# Interface edits in an antibody Fv against a TRASH domain-containing protein

The starting design is an antibody Fv that uses both chains to contact its target, a TRASH domain-containing protein or one domain of it. All structures and binding effects described here are computed predictions, not measurements.

Target sequence: MFCRHSRHKHETETNDKTKDPVCGMVIDREKAVSKSEYMGKTYYFCSLDCKKTFDENPEKYLKKRSSASGHSCC

Starting design, numbered sequentially along each chain: VH: QVQLVQSGGGVVQPGRSLKLSCLASGYNIDDDFMNWVKQRPGRGLEWIGRIITILNSTHYNQDFKDRFTISRDKSKNTLYLQMNSLRPEDTAVYYCARGDKSEIYDWGQGTLVTVSS VL: DIQMTQSPSTLSASVGDRVTITCKASENVYDEVSWYQQKPGKAPKLLIYGADSLDTGVPSRFSGSGSGTDFTLTISSLQPDDFATYYCGQSYNVLRTFGQGTKVEVK

Computed backbone of the complex, before any changes:
């Protein structure tokens, strides 16, 4: 069976826009309320509550949906 | 297995209020986004809003924002929709639905609300 | 608001037919489109998410494609269980919106 990442998803992150990893709101990076560094990547938030929630458990908000995410191989 | 069991529907007169309930089992509602979706008879789906349960943060379709309120009770693992100032066009089936920031993937059975004199 | 426009509104088909339903977004939603199936008296069921990813347990005869503004749901060989109404929906922004639906009915 085909064993590669089968999704060619367009990321919503562009030069000037990104998604808050907690609430999913699309924000301009310039207008983000706050940000966090995690494992070498910068994440931007629409609110301080979202930042606080992310910082408490970053991996929860970075994981893709496990039953349907990228495991299309073998 | 995740189940969303809805209750609280019925027939009410215009101008009255009604509170719908959605009981979750098989998971803790704190882990997900909980949504309400309206479907008028013979019509399509209309998103009402959601609550990000861990944040207690709500977002609404502007068409409903002034009359409908989403809340939850963590100790009862239950989601609510408070509907005020009901109108005949609010006659619909109302679904609660579990999702994440990207998708809506588990739906309750729906609750019929009928608003008529 | 991002408007989702489905075509056709109603589709008559026979078992074994290839069925194609399209959905057009009023602005770029990247791949943030899902497809739902709904039978009378039942809740919607997620079929496709992320434009082209099948939800768990969905038969392989269903497929999705597209990006940006133009999206397609395809049923390669229609089965009796597939007569239903299908909705697209976008999740690009917080305000979720759905297409008006496509009823697939027996010819």
């Amino acid at each position: 069976m085909f064993c590669r990442h089968s999704r060619h998803k367009h990321e919503t992150e562009t030069n000037d826009k990104t998604k808050d990893p907690v609430c999913g709101m699309v924000i301009d990076r310039e207008k983000a309320v706050s940000k966090s560094e995690y494992m070498g990547k910068t994440y931007y938030f629409c609110s301080l509550d979202c930042k606080k929630t992310f910082d408490e458990n970053p991996e929860k908000y970075l994981k893709k949906r496990s039953s349907a995410s990228g495991h299309s191989c073998c | 297995q995740v189940q969303l069991v809805q209750s609280g529907g019925g027939v009410v007169q215009p101008g009255r209020s009604l509170k719908l309930s959605c009981l979750a089992s098989g998971y803790n509602i704190d882990d997900d986004f909980m949504n309400w979706v309206k479907q008028r008879p013979g019509r399509g789906l209309e998103w009402i809003g959601r609550i990000i349960t861990i944040l207690n943060s709500t977002h609404y379709n502007q068409d409903f924002k002034d009359r409908f309120t989403i809340s939850r009770d963590k100790s009862k693992n239950t989601l609510y929709l408070q509907m005020n100032s009901l109108r005949p066009e609010d006659t619909a089936v109302y679904y609660c639905a579990r999702g994440d920031k990207s998708e809506i993937y588990d739906w309750g059975q729906g609750t019929l609300v009928t608003v008529s004199s | 608001d991002i408007q989702m426009t489905q075509s056709p509104s109603t589709l008559s088909a026979s078992v074994g037919d290839r069925v194609t339903i399209t959905c057009k977004a009023s602005e770029n939603v990247y791949d943030e489109v899902s497809w739902y199936q709904q039978k009378p008296g039942k809740a919607p069921k997620l079929l496709i998410y992320g434009a082209d990813s099948l939800d768990t347990g969905v038969p392989s005869r269903f497929s999705g494609s597209g990006s940006g503004t133009d999206f397609t749901l395809t049923i390669s060989s229609l089965q009796p269980d597939d007569f239903a109404t299908y909705y697209c929906g976008q999740s690009y922004n917080v305000l979720r919106t759905f297409g008006q639906g496509t009823k697939v009915e027996v010819k």

The heavy chain covers the target's P21–G24 segment with F33, R50, I52 and K101. Heavy-chain L55 rests on target D49 and T53, and heavy-chain Y105 on target R65. Light-chain Y92 and V94 meet target V26 and M25, while CDR-L1 lies along target K9–T14. Salt bridges join heavy-chain D31 to target K60, light-chain E32 to target K19, and light-chain D55 to target R65.

## The central loop and surrounding basic residues

Trial 1, heavy-chain F33Y+K101E, ranks about level with the starting design. Heavy-chain Y33 trades packing on target C23 for V22 and Y61, adding a hydrogen bond to the V22 backbone. Heavy-chain E101 gives up lysine's bonds to the target P21 and Y61 backbones for a salt bridge with target K19. The pose shifts and the bridge to target K60 is lost, so gains and losses may cancel. Neither edit is kept.

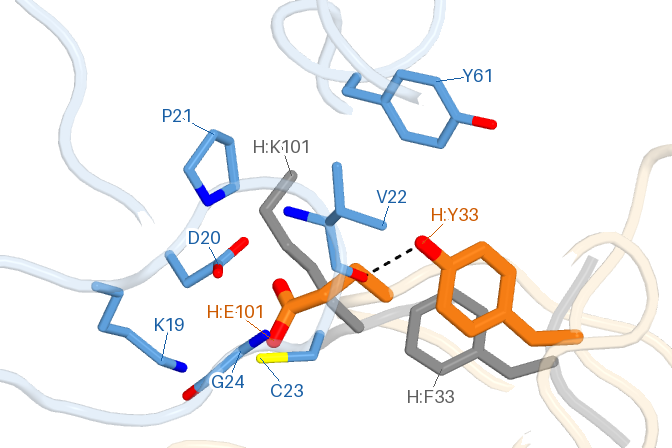
Heavy-chain F33Y+K101E near target K19–G24 and Y61, with old side chains gray, new ones orange and target residues blue. The close-ups each come from a single predicted structure, whose polar contacts are dashed; the description keeps to bonds found in a majority of the models.

In trial 2, heavy-chain L55S+Y105D with light-chain Y49Q has a strongly negative predicted effect and is dropped. No reliable pose emerges, so the new contacts are unknown. Polar side chains replace the leucine against target D49 and T53 and the ring against target R65, which suggests lost packing as a cause.

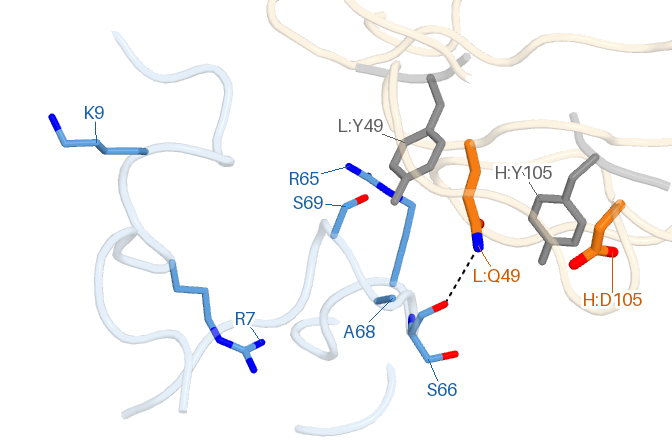
Light-chain Y49Q and heavy-chain Y105D, with target K9, R65 and S66.

Trial 3, light-chain E32K+D52Y, ranks far worse, and the starting design remains the current lead. This complex also cannot be placed with confidence. Light-chain D52 only grazes target R7, whereas light-chain E32 pairs with target K19. Repulsion between two lysines is therefore the likelier explanation, although the edits are not separated.

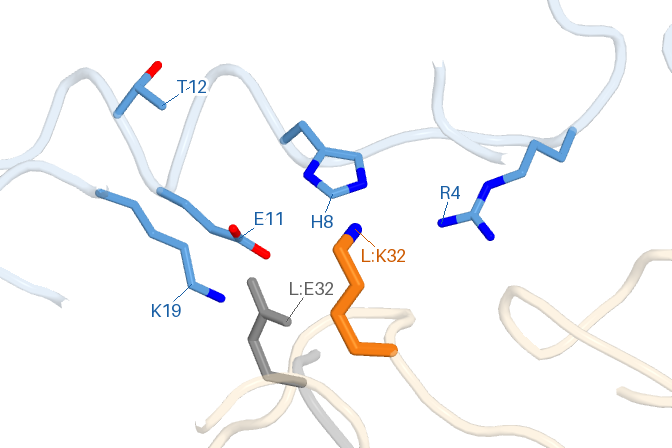
Light-chain E32K, with target T12 and K19.

Trial 4, heavy-chain I52L+S57M+Y105F, is predicted to bind more tightly and becomes the current lead. Heavy-chain residue 52 moves its packing from target C23 to V22. Heavy-chain M57 reaches target C50, where serine had no lasting contact, and heavy-chain L55 joins it there. Heavy-chain F105 still lies against target R65, so that contact needs no hydroxyl. Fuller hydrophobic coverage of target V22 and C50 plausibly explains the combined gain.

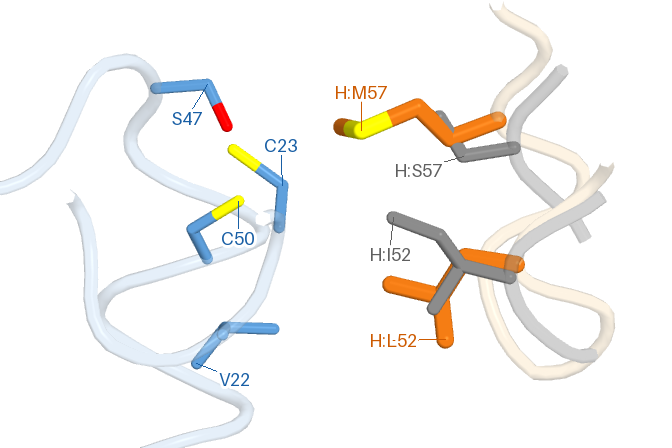
Heavy-chain I52L+S57M beside target V22, C23 and C50.

## The light-chain rim and heavy-chain packing sites

Trial 5, light-chain D31E+L54I+S91G, leaves predicted binding about unchanged and is not retained. The pose shifts, and light-chain residues 31 and 54 lose their respective contacts with target K9 and the A68 backbone. Light-chain G91 preserves the hydrogen bond to target K19, which comes from the binder's backbone and so needs no serine side chain.

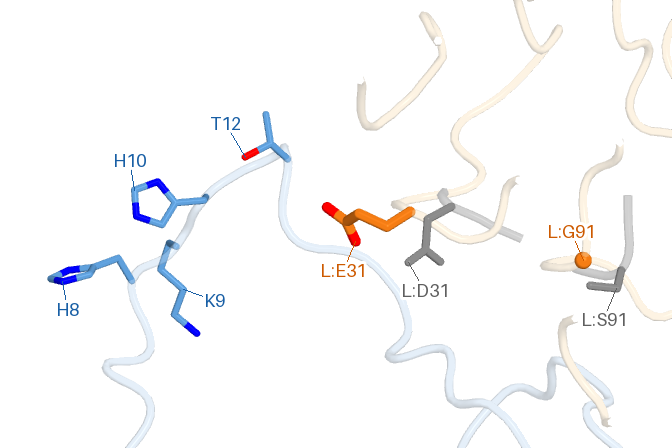
Light-chain D31E+S91G, with target H8, K9, H10 and T12.

For trial 6, light-chain D52S+L54T, the predicted effect is neutral, and the current lead stands. Light-chain residue 52 has no stable partner in either form. The backbone bond from light-chain residue 54 to target A68 disappears, as does light-chain Y30's packing on target T12, apparently at little cost.

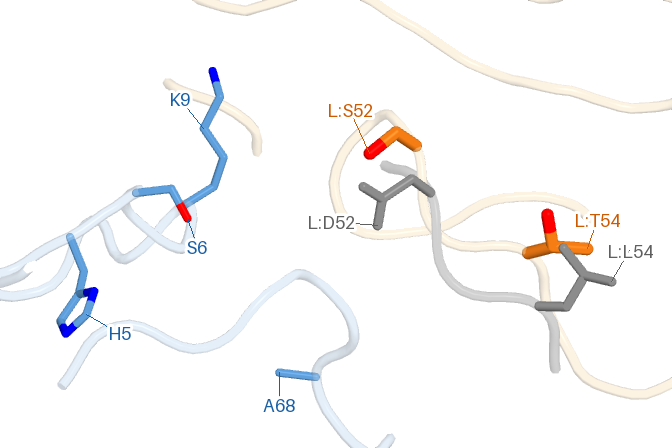
Light-chain D52S+L54T, with target H5, S6, K9 and A68.

Trial 7, heavy-chain D31S+F105G, is predicted to impair binding and is set aside. Uncharged serine cannot sustain the salt bridge to target K60, and glycine has no side chain to lay against target R65. Either loss, or both, could account for the decline.

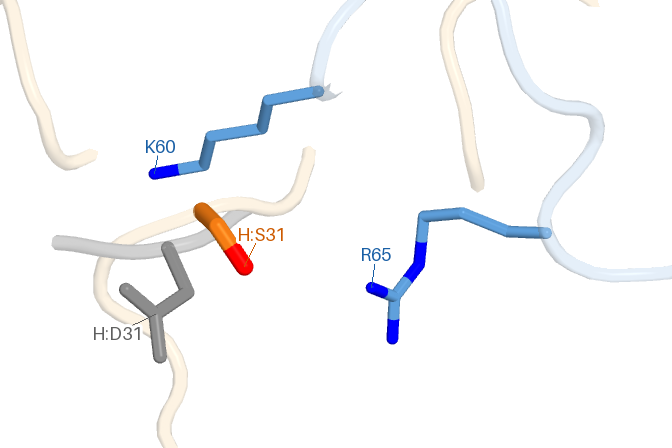
Heavy-chain D31S, with target K60 and R65.

Trial 8 combines heavy-chain L52S with light-chain D31G+S91D and gives a poorer predicted binder, which is discarded. Heavy-chain residue 52 loses target V22 and light-chain residue 31 loses target K9, while light-chain D91 keeps its backbone bond to target K19. In the shifted pose, heavy-chain L55 slides from target D49 to V22 and T53, and heavy-chain M57 leaves target C50. Serine may be too small and polar to support this hydrophobic cluster.

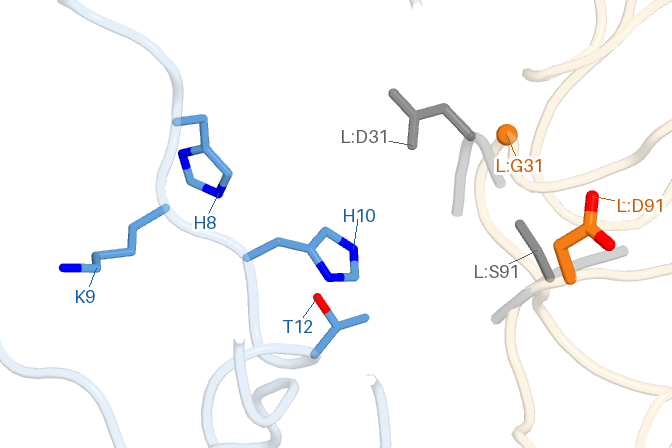
Light-chain D31G+S91D, with target H8, K9, H10 and T12.

Trial 9, light-chain D31E+D52L+S53D, ranks alongside the current lead without replacing it. None of the new side chains holds a target contact. Packing on target K9 and T12 and a glancing contact with target S67 vanish, again suggesting that they contribute little.

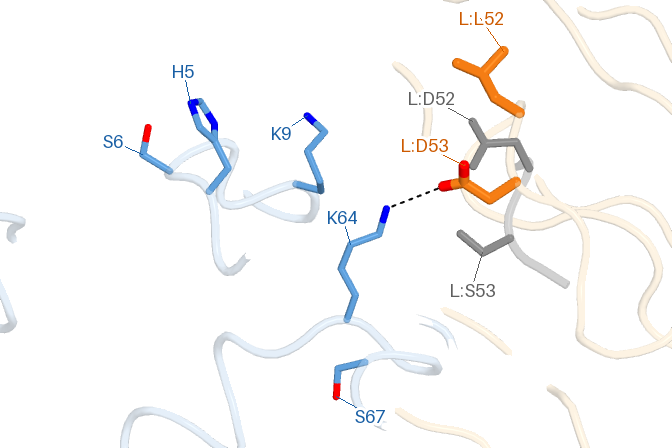
Light-chain D52L+S53D, with target K9, K64 and S67.

In trial 10, heavy-chain L55V with light-chain V94F is predicted to bind more weakly and is not kept. The shorter heavy-chain V55 retains target D49 but no longer reaches C50. Light-chain F94 stays on target M25, which heavy-chain H59 now also meets. Lost coverage of target C50 is a plausible cause, though the bulkier phenylalanine may contribute.

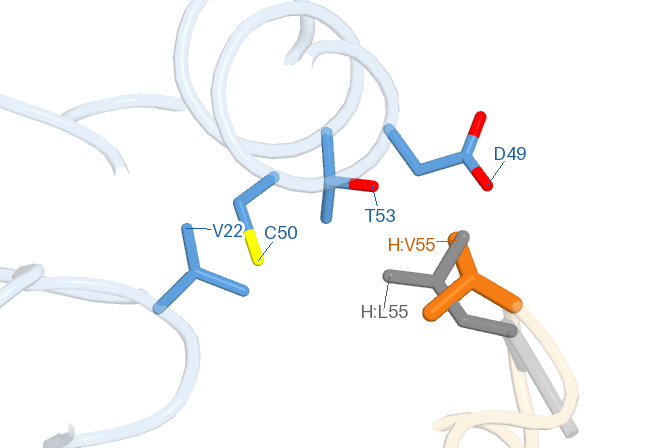
Heavy-chain L55V beside target D49, C50 and T53.

Trial 11, heavy-chain L52T with light-chain Y30F, ranks worse and leaves the current lead in place. Light-chain F30 keeps tyrosine's contacts with target E11 and T12 and adds T14. Heavy-chain T52 only brushes target V22 and C23, where leucine sat firmly against V22. As with serine, a small polar side chain seems to underfill this site.

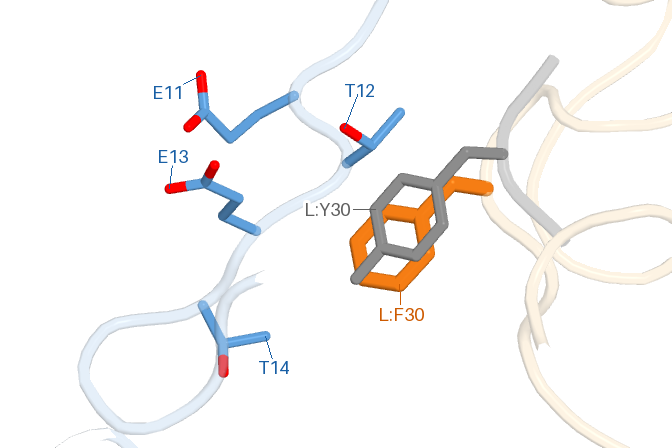
Light-chain Y30F beside target E11–T14.

Trial 12, light-chain D31E+D52Q, is a comparable predicted binder and is not carried forward. Light-chain E31 loosens the contact with target K9, and light-chain Q52 gains only a marginal one with target R4. This rim appears to tolerate varied side chains.

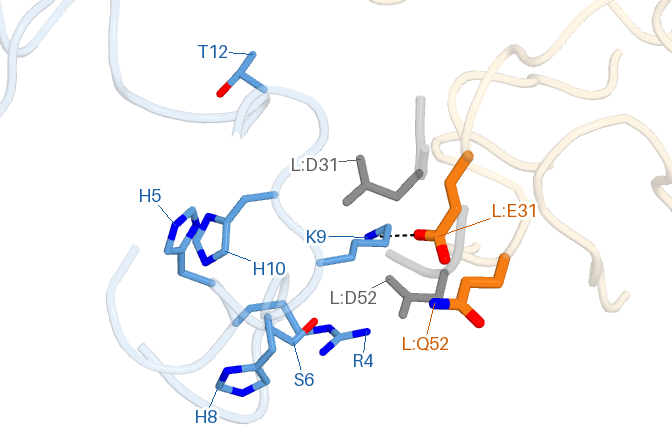
Light-chain D31E+D52Q, with target R4 and K9 among their neighbors.

## Target K19 and the C-terminal segment

Trial 13, heavy-chain K101P+S102N with light-chain E32D, has little net predicted effect and is not adopted. Heavy-chain N102 gains a hydrogen bond to target K19, light-chain D32 keeps the salt bridge there, and light-chain N93 engages target V26. However, heavy-chain P101 loses the bond to the target Y61 backbone and most packing on P21 and G24, while heavy-chain M57 leaves target C50. These changes may offset one another.

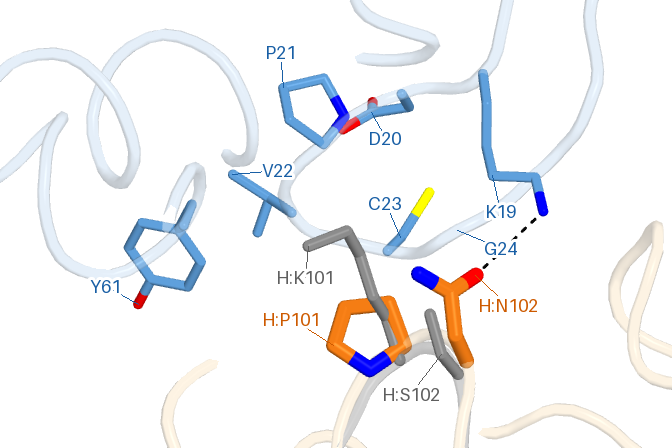
Heavy-chain K101P+S102N beside target K19–G24 and Y61.

In trial 14, heavy-chain N28D with light-chain E32D is predicted to improve binding, and both edits enter the current lead. The shorter light-chain D32 holds target K19 while releasing T12. Light-chain S91 loses its bond to target K19, but light-chain N93 again rests on target V26 and hydrogen-bonds to its backbone. This recurrence suggests that aspartate lets CDR-L3 settle against the strand. Heavy-chain residue 28 has no persistent contact before or after, although its new charge could act at a distance.

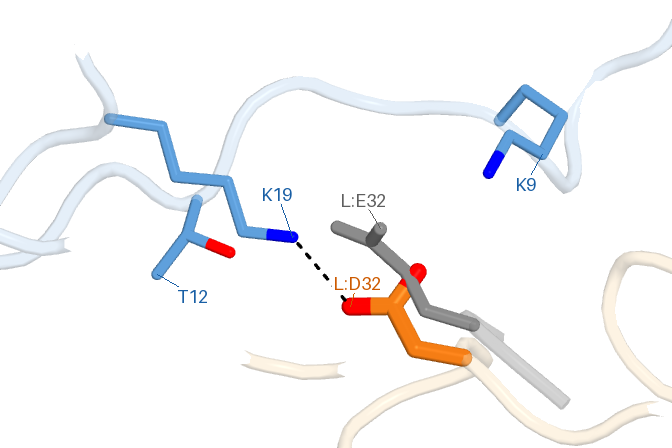
Light-chain E32D, with target K9, T12 and K19.

Trial 15, heavy-chain S102N with light-chain Y49F, yields a better predicted binder and becomes the current lead. Asparagine supplies a hydrogen bond to target K19 that serine lacked. Light-chain F49, a framework residue, lies against target R65, S66 and S67, whereas tyrosine only skimmed R65 and S66. Removing the hydroxyl may let the ring sit closer, but either edit could carry the gain.

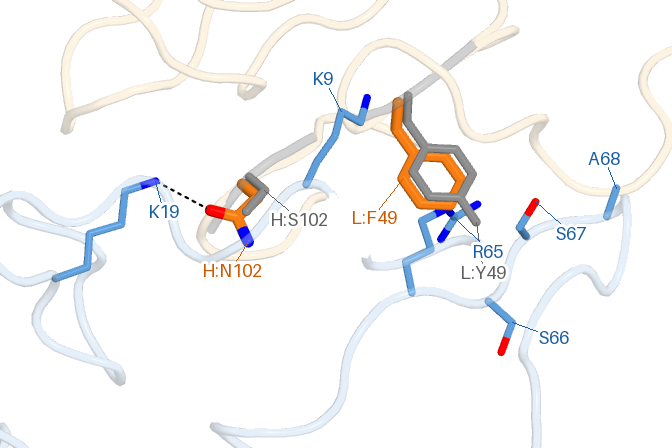
Light-chain Y49F and heavy-chain S102N, with target K19 and R65–A68.

For trial 16, heavy-chain T53S with light-chain L54D+R96T, the predicted effect is positive, and all three edits are kept. Light-chain L54 bonded to target S67 and A68 only through its own backbone. Aspartate retains the A68 bond and forms hydrogen bonds with target S67 and S69, including the S69 backbone. Elsewhere, heavy-chain I54 meets target T53, heavy-chain E103 meets target R65, and light-chain S53 meets target S67, while heavy-chain N102 loses its bond to target K19. The other two edited positions lack stable contacts, so a carboxylate among serine hydroxyls is the likeliest explanation, though it is not tested alone.

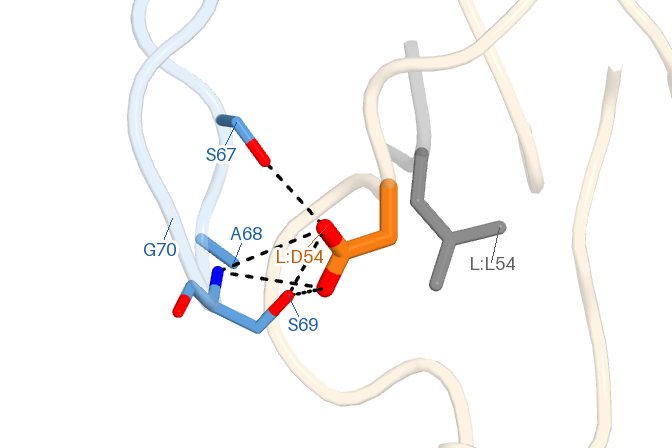
Light-chain L54D beside target S67–G70.

## The interface as a whole

The design from trial 16 is the best overall, ranking far better than the start, with a confidently predicted interface. It carries heavy-chain N28D+I52L+T53S+S57M+S102N+Y105F and light-chain E32D+Y49F+L54D+R96T.

Final design: VH: QVQLVQSGGGVVQPGRSLKLSCLASGYDIDDDFMNWVKQRPGRGLEWIGRILSILNMTHYNQDFKDRFTISRDKSKNTLYLQMNSLRPEDTAVYYCARGDKNEIFDWGQGTLVTVSS VL: DIQMTQSPSTLSASVGDRVTITCKASENVYDDVSWYQQKPGKAPKLLIFGADSDDTGVPSRFSGSGSGTDFTLTISSLQPDDFATYYCGQSYNVLTTFGQGTKVEVK

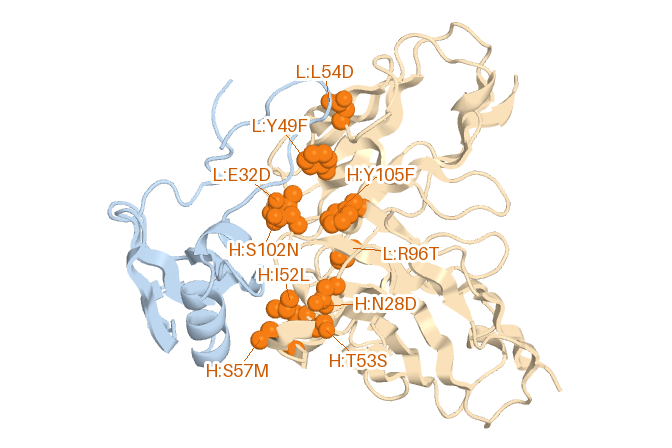
The final complex, with the target pale blue, the binder pale orange and side chains that differ from the start as orange spheres.

The predictions favor sizeable hydrophobic side chains over target V22, C23 and C50, supplied by heavy-chain F33, L52, L55 and M57, with heavy-chain R50 and K101 bonding to nearby target backbone. They favor acids opposite target K19, K60 and R65, at light-chain 32, heavy-chain 31 and light-chain 55 respectively. Along target R65–S69, they favor aromatic rings at heavy-chain 105 and light-chain 49, and aspartate at light-chain 54. Light-chain residues 92–94 cover the target's G24–V26 strand.

The combined edits argue against small or polar residues at heavy-chain 52, 55 and 105, removing the acid at heavy-chain 31, and placing a positive charge at light-chain 32. Varying light-chain 31 and 52, beside the target's N-terminal stretch, offers little predicted benefit.